Student: How can a minibinder cover a helical surface where oily side chains lie among charged ones? The target is a MarR family transcriptional regulator from Anaerocolumna.

Its sequence: MEKNITHEFIMVMNKLRKLTHKHHSKDMVHQGEFMMLGAIHGCMEENRANQKNDPGVKVSELSDKIHSTKPATSKMLNALEEKGYIERISDKKDRRVVYIRLSAAGEKIIKESLHRMHIFAECTIKRMGEEDAKDFIRLLNKFYDAVYEEMKDMKRDKEDCEKE

The starting binder: DDFFDFPFHMLFQILDALYDLFMAFARRKEAEESEESSEEESEEEEEKIESLAERLIKLLTIFASFFKGIDPDAVKAFKDFASALSDFLR

Here is the predicted structure of the unmutated complex.
Amino acid sequence: MEKNITHEFIMVMNKLRKLTHKHHSKDMVHQGEFMMLGAIHGCMEENRANQKNDPGVKVSELSDKIHSTKPATSKMLNALEEKGYIERISDKKDRRVVYIRLSAAGEKIIKESLHRMHIFAECTIKRMGEEDAKDFIRLLNKFYDAVYEEMKDMKRDKEDCEKE
Amino acid sequence: DDFFDFPFHMLFQILDALYDLFMAFARRKEAEESEESSEEESEEEEEKIESLAERLIKLLTIFASFFKGIDPDAVKAFKDFASALSDFLR
């Protein structure tokens, strides 16, 4: 009985995973390019919050953020620039310093894409119905807590073994 | 096809990483119940779990970055999850 319930859970997880693989877009930016676009946006917002006057984000910061080499980072940035989503800006005092910023098109596609995702989630929740959606959220939180506690147990066991 | 943009693609990668992590935990549990498990196999399973958790932390952190300045609750939620995984790795 326990193995049957666990099997059903794994099958549902796999069913959801397969559903997401069926929705690929031919016009989608390369996967590394997605991560780069988010990293640029995040760094620009951090700079605004910290009141930095930099015109953009340094390439080295982006390489560190996405845990990639400088050549791979440069390749992703070239692709995004070719698509019109970013701009390169040279520093006035030292032209070897290059800053990266989102273009107007880059900012727009981020906002529009997040809006579409929000609408899709909202419509999906609505199809579940209010009562079932509330139960799902409650049970999902309970599942999160259970996973967190299991991870703590696995870490504790590892530490005991290493102490020898 | 075209209605799934790069934030959806990131979400799909997060779901894939979550699935792979759960399967790695399951394989580790089965190995712990087996008397045939070697120390080398145990270290390999630990390294797989750590690698998947690190990948998931990276995905969650960058996914949260898309919401900065737009939805601070989303930023906090994804960052908190990434932090919980980071605490696990320590």

Tutor: It has to bury the oily groups without stranding the charges. Every structure and effect on binding here is computed rather than measured. Each step alters the best binder so far, the template.

Student: Take F to M at position 8 and F to Y at position 12. F8 touches target M117 and F120; F12 touches target T20 and H23.

Tutor: Predicted binding is about level, so the template stays. M8 keeps both partners and Y12 only T20. Methionine seems an adequate oily substitute.

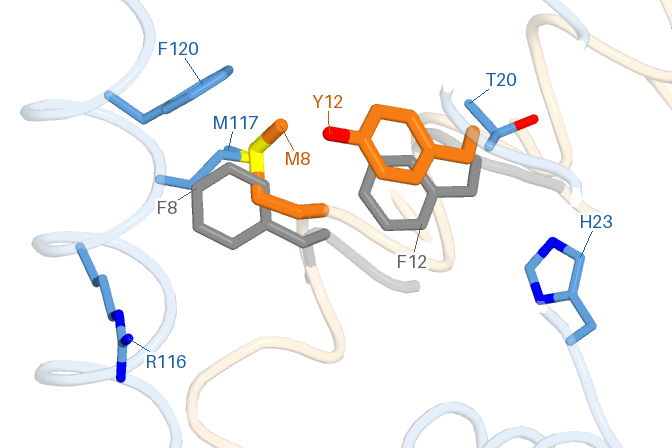
F to M at position 8 and F to Y at position 12 (old gray, new orange), near target T20, H23, M117 and F120 (blue). Throughout, dashed lines are the polar contacts of just the one model drawn; some don't hold up in repeat predictions, and the text doesn't count them.

Student: What about P to L at position 7 and I to Y at position 70? P7 meets target S113, L114 and M117; loop residue I70 grazes target H41, I110, K111 and L114.

Tutor: The pair comes out ahead in the prediction and is kept. L7 retains S113 and M117, while Y70 settles against H41, K111 and L114. The ring probably fills spare room, and leucine may suit the first helix, but their effects aren't separated.

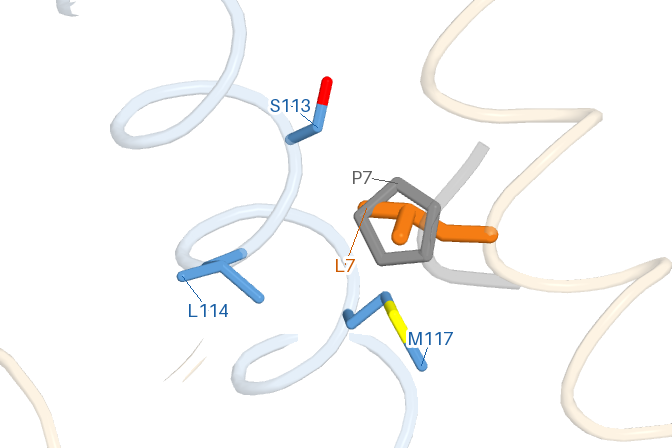
P to L at position 7, near target S113, L114 and M117.

Student: And L to A at position 7, with D to M at position 87? L7 touches target S113 and M117; D87's backbone hydrogen-bonds to target K155.

Tutor: A predicted loss, so both are dropped. M87 keeps that bond, but A7 hardly reaches the target, suggesting alanine is too short.

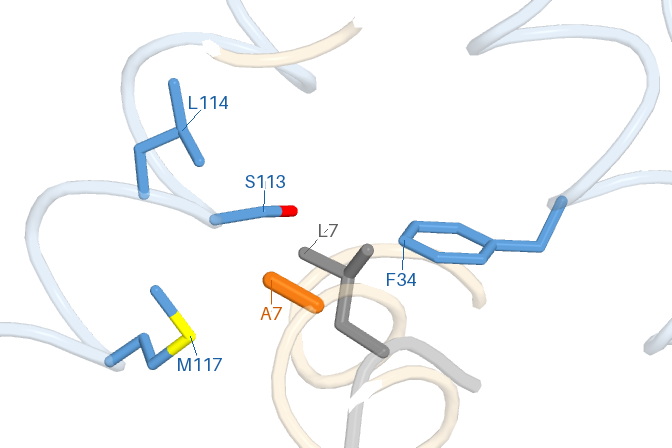
L to A at position 7, near target F34, S113 and M117.

Student: Suppose L to F at position 7, again beside S113 and M117, comes with D to V at position 1, which forms a salt bridge with target R116.

Tutor: That is a poorer predicted binder, also discarded. F7 adds target F34 and L114, but V1 loses the bridge and binder F8 leaves M117. Lost charge pairing or crowding could be responsible.

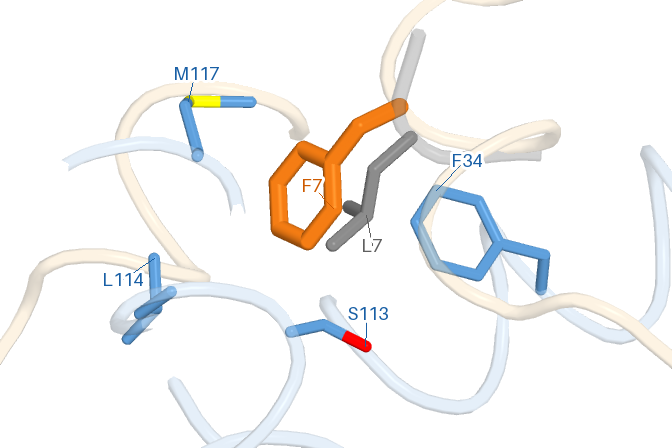
L to F at position 7, near target F34, S113, L114 and M117.

Student: How about L to V at position 7, from those same contacts, and F to M at position 25, which rests on target M151 and M154?

Tutor: This comes out behind in the prediction; the template holds. M25 keeps both partners, whereas V7 retains only M117, which binder F8 loses. Valine's shorter reach and weaker helix preference may matter.

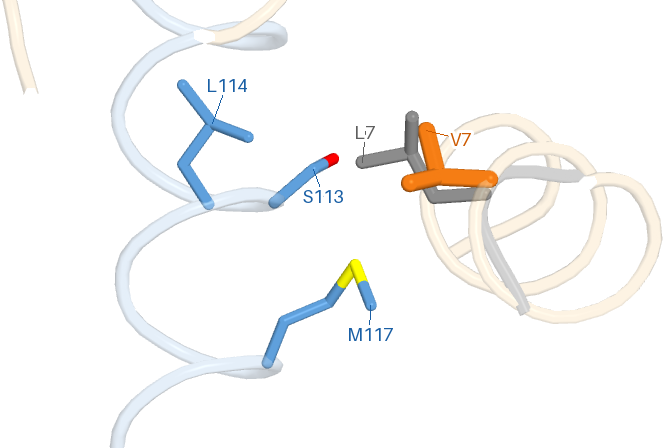
L to V at position 7, near target S113, L114 and M117.

Student: Next, F to L at position 3 and F to Y at position 4? F3 contacts target F34, L37, I109, I110 and S113; F4 contacts target S113, R116 and M117.

Tutor: Together they are predicted to boost binding, and enter the template. L3 gives up L37, Y4 gives up S113, and binder Y70 gains I110. Perhaps the smaller leucine lets neighbours settle, though the contacts don't clearly explain it.

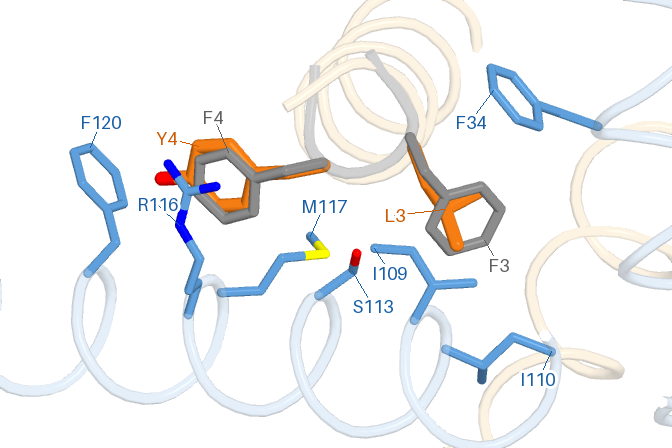
F to L at position 3 and F to Y at position 4, near target F34, I110, R116 and M117.

Student: What of Y to I at position 19 and R to E at position 55? Y19 touches target M13, N14 and R17; R55 has no lasting partner.

Tutor: The prediction hardly moves, and neither is kept. I19 still covers M13 and R17, so the ring may be dispensable. E55 stays unengaged.

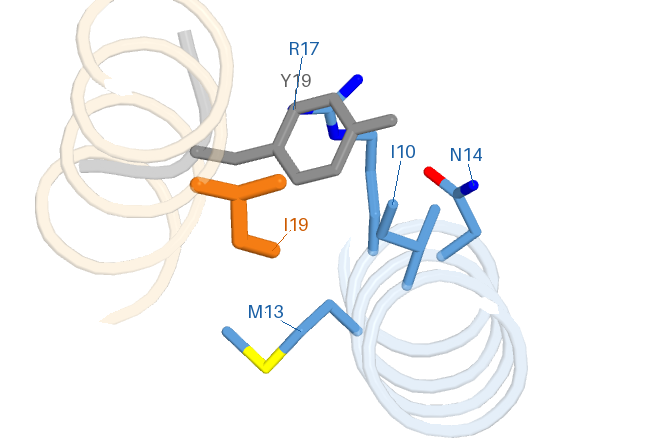
Y to I at position 19, near target M13, N14 and R17.

Student: Consider F to M at position 8, D to S at position 16 and K to R at position 58. F8 touches target M117 and F120, D16 pairs with target R17, and K58 brushes target H67.

Tutor: A predicted tie, leaving the template alone. M8 keeps its partners, R58 has none, and S16 touches R17 without a salt bridge, which therefore seems inessential.

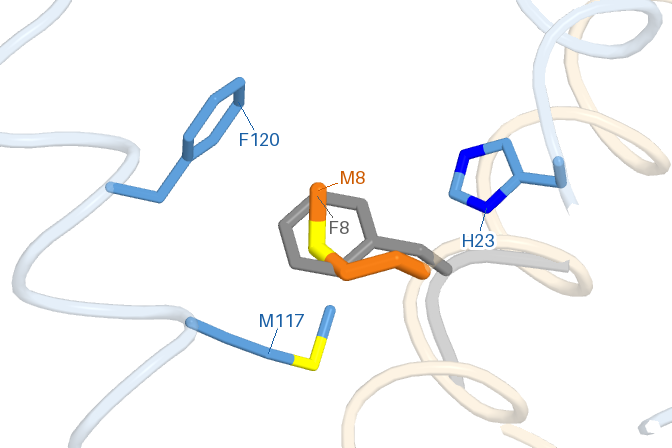
F to M at position 8, near target H23, M117 and F120.

Student: And F to M at position 8, with S to N at position 65 and F to Y at position 88? F8 sits as before, S65 skims target G38, H41 and G42, and F88 touches target M151.

Tutor: A predicted gain, and all three carry forward. N65 lies against G38 and G42, and Y88 adds target K155. Glycines lack side chains, plausibly leaving room for asparagine. M8 keeps the same partners, so the other changes are likelier contributors.

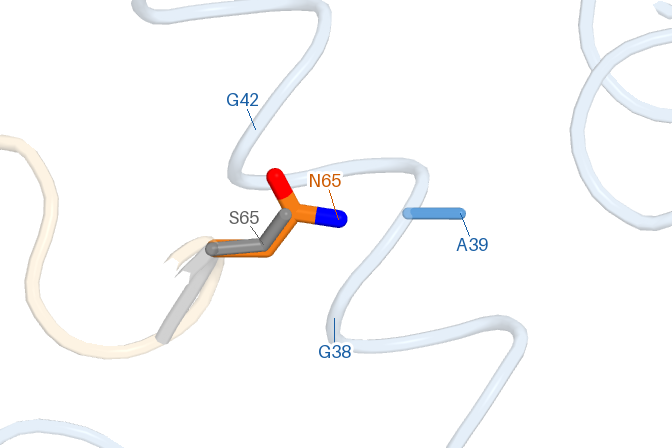
S to N at position 65, near target G38, A39 and G42.

Student: Now Y to L at position 19, F to I at position 66 and K to F at position 68? Y19 touches target M13 and R17, and F66 target G38 and I110. K68 meets target G42 and E45, bridges to target E46, and has a backbone hydrogen bond to target H41.

Tutor: A large predicted loss; none is kept. L19 adds target N14, and I66 trades I110 for L114 and a backbone bond to H41. F68 puts an oily ring against the glutamates, losing the bridge, while binder N65 leaves both glycines. Disruption around this loop is the likely cause.

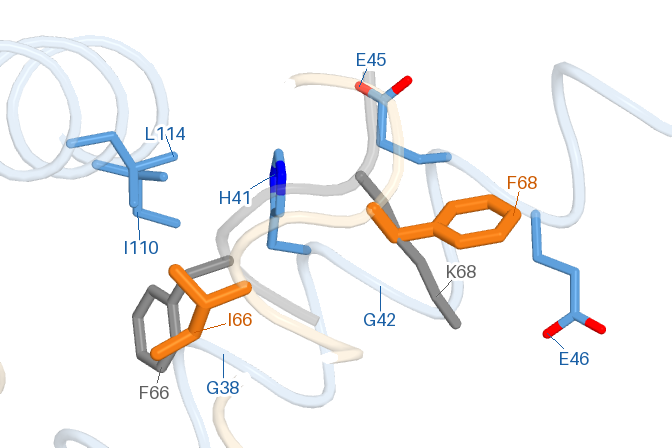
K to F at position 68 and F to I at position 66, near target G38, H41, E45 and E46.

Student: What follows from L to I at position 15, E to Q at position 46 and L to F at position 85? L85 grazes target M151; the others lack steady contacts.

Tutor: Predicted binding is much the same, so the template stands. F85 rests on M151 without evident benefit, while I15 and Q46 stay clear.

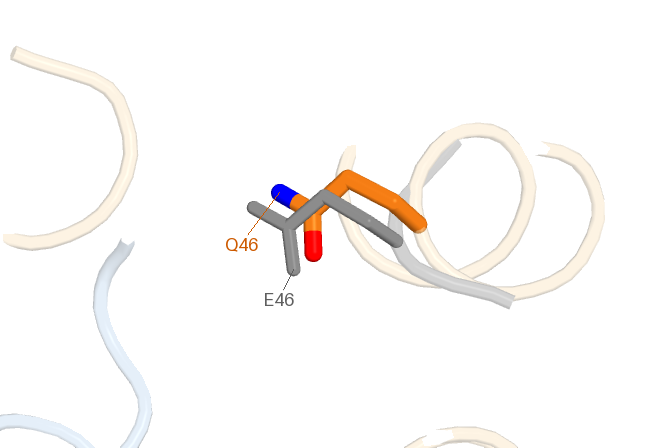
E to Q at binder position 46, with no target residue close enough to draw.

Student: Then Y to K at position 4 and K to M at position 68? Y4 touches target R116 and M117; K68 bridges to target E46.

Tutor: They are predicted to diminish binding and are dropped. M68 keeps the other loop contacts but loses the bridge. K4 trades M117 for target E112 and S113, remaining beside positive R116. Both steps replacing K68 suggest its charge matters, though neither isolates it.

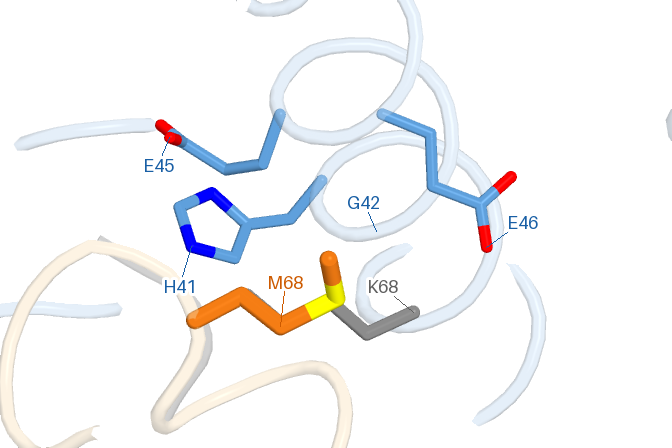
K to M at position 68, near target H41, G42, E45 and E46.

Student: How do A to T at position 17 and A to V at position 26 fare? Neither alanine steadily touches the target.

Tutor: About even in the prediction, and not adopted. The replacements also lack contacts, which probably explains it.

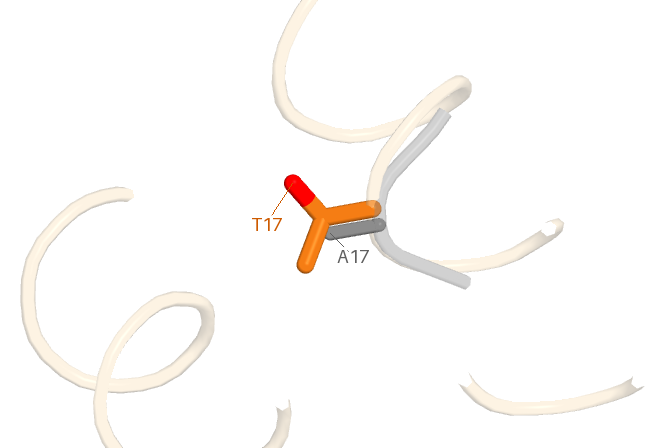
A to T at position 17, with no target residue close enough to draw.

Student: And F to Y at position 6, with R to E at position 55? F6 touches target Q31, F34 and M35; R55 remains unpartnered.

Tutor: There is no clear predicted difference, so the template remains. Y6 keeps only F34, and E55 finds no partner. The contacts don't explain why this costs so little.

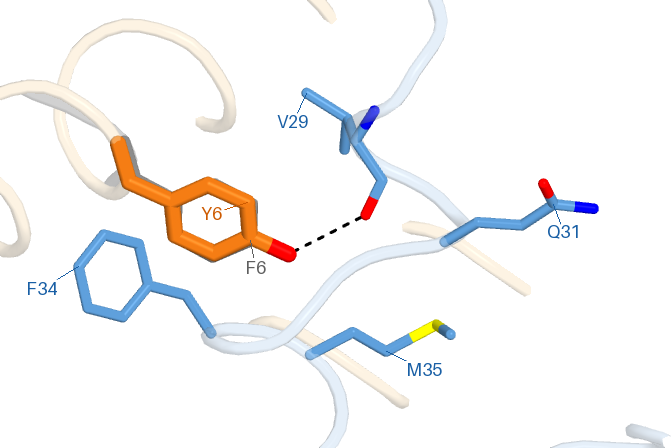
F to Y at position 6, near target Q31, F34 and M35.

Student: What about M to L at position 10, which lacks steady contacts, and Y to I at position 19, beside target M13 and R17?

Tutor: Level in the prediction, and neither is retained. L10 stays unengaged, while I19 keeps both partners and adds target L16, again suggesting the ring is optional.

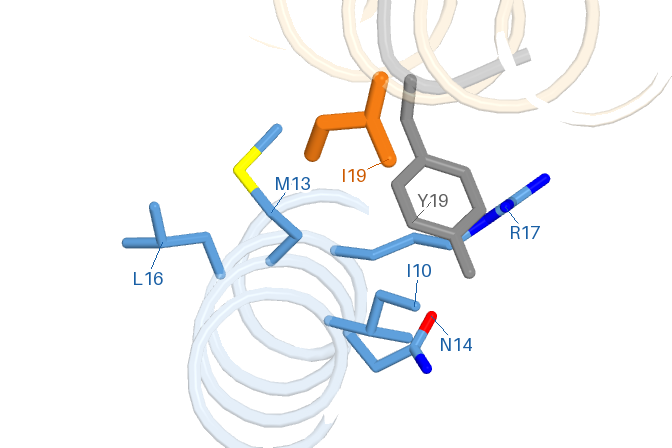
Y to I at position 19, near target M13, L16 and R17.

Student: Which design is best overall?

Tutor: The template carrying L3, Y4, L7, M8, N65, Y70 and Y88, a far better predicted binder than the start, with a confidently modelled interface: DDLYDFLMHMLFQILDALYDLFMAFARRKEAEESEESSEEESEEEEEKIESLAERLIKLLTIFANFFKGYDPDAVKAFKDFASALSDYLR

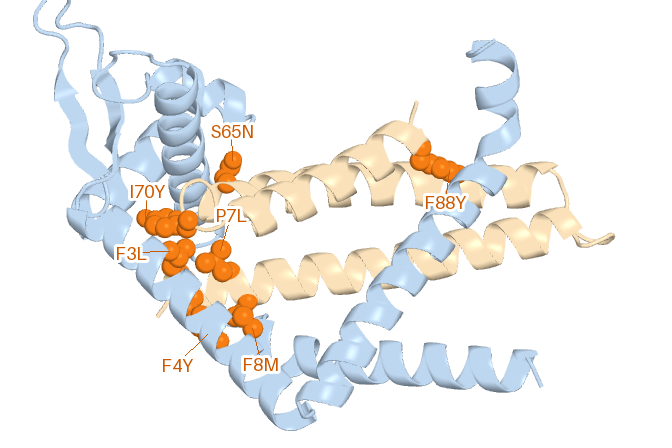
The final complex, target pale blue and binder pale orange, with changed side chains as orange spheres.

Student: So what does this target want?

Tutor: The predictions favor hydrophobic or aromatic side chains at binder positions 3, 4, 6, 7 and 8, covering target F34, I110, M117 and F120, with leucine preferred at 7. Around the loop they favor asparagine at 65 and phenylalanine at 66 over target G38, lysine at 68 for target E46, and tyrosine at 70 against target H41 and L114. Binder F25 and Y88 cover target M151, while binder D1 pairs with target R116.

Positions 8 and 19 appear tolerant. The predictions argue against shrinking or enlarging L7, putting lysine at 4, or making 68 oily, although each of those changes comes bundled with others.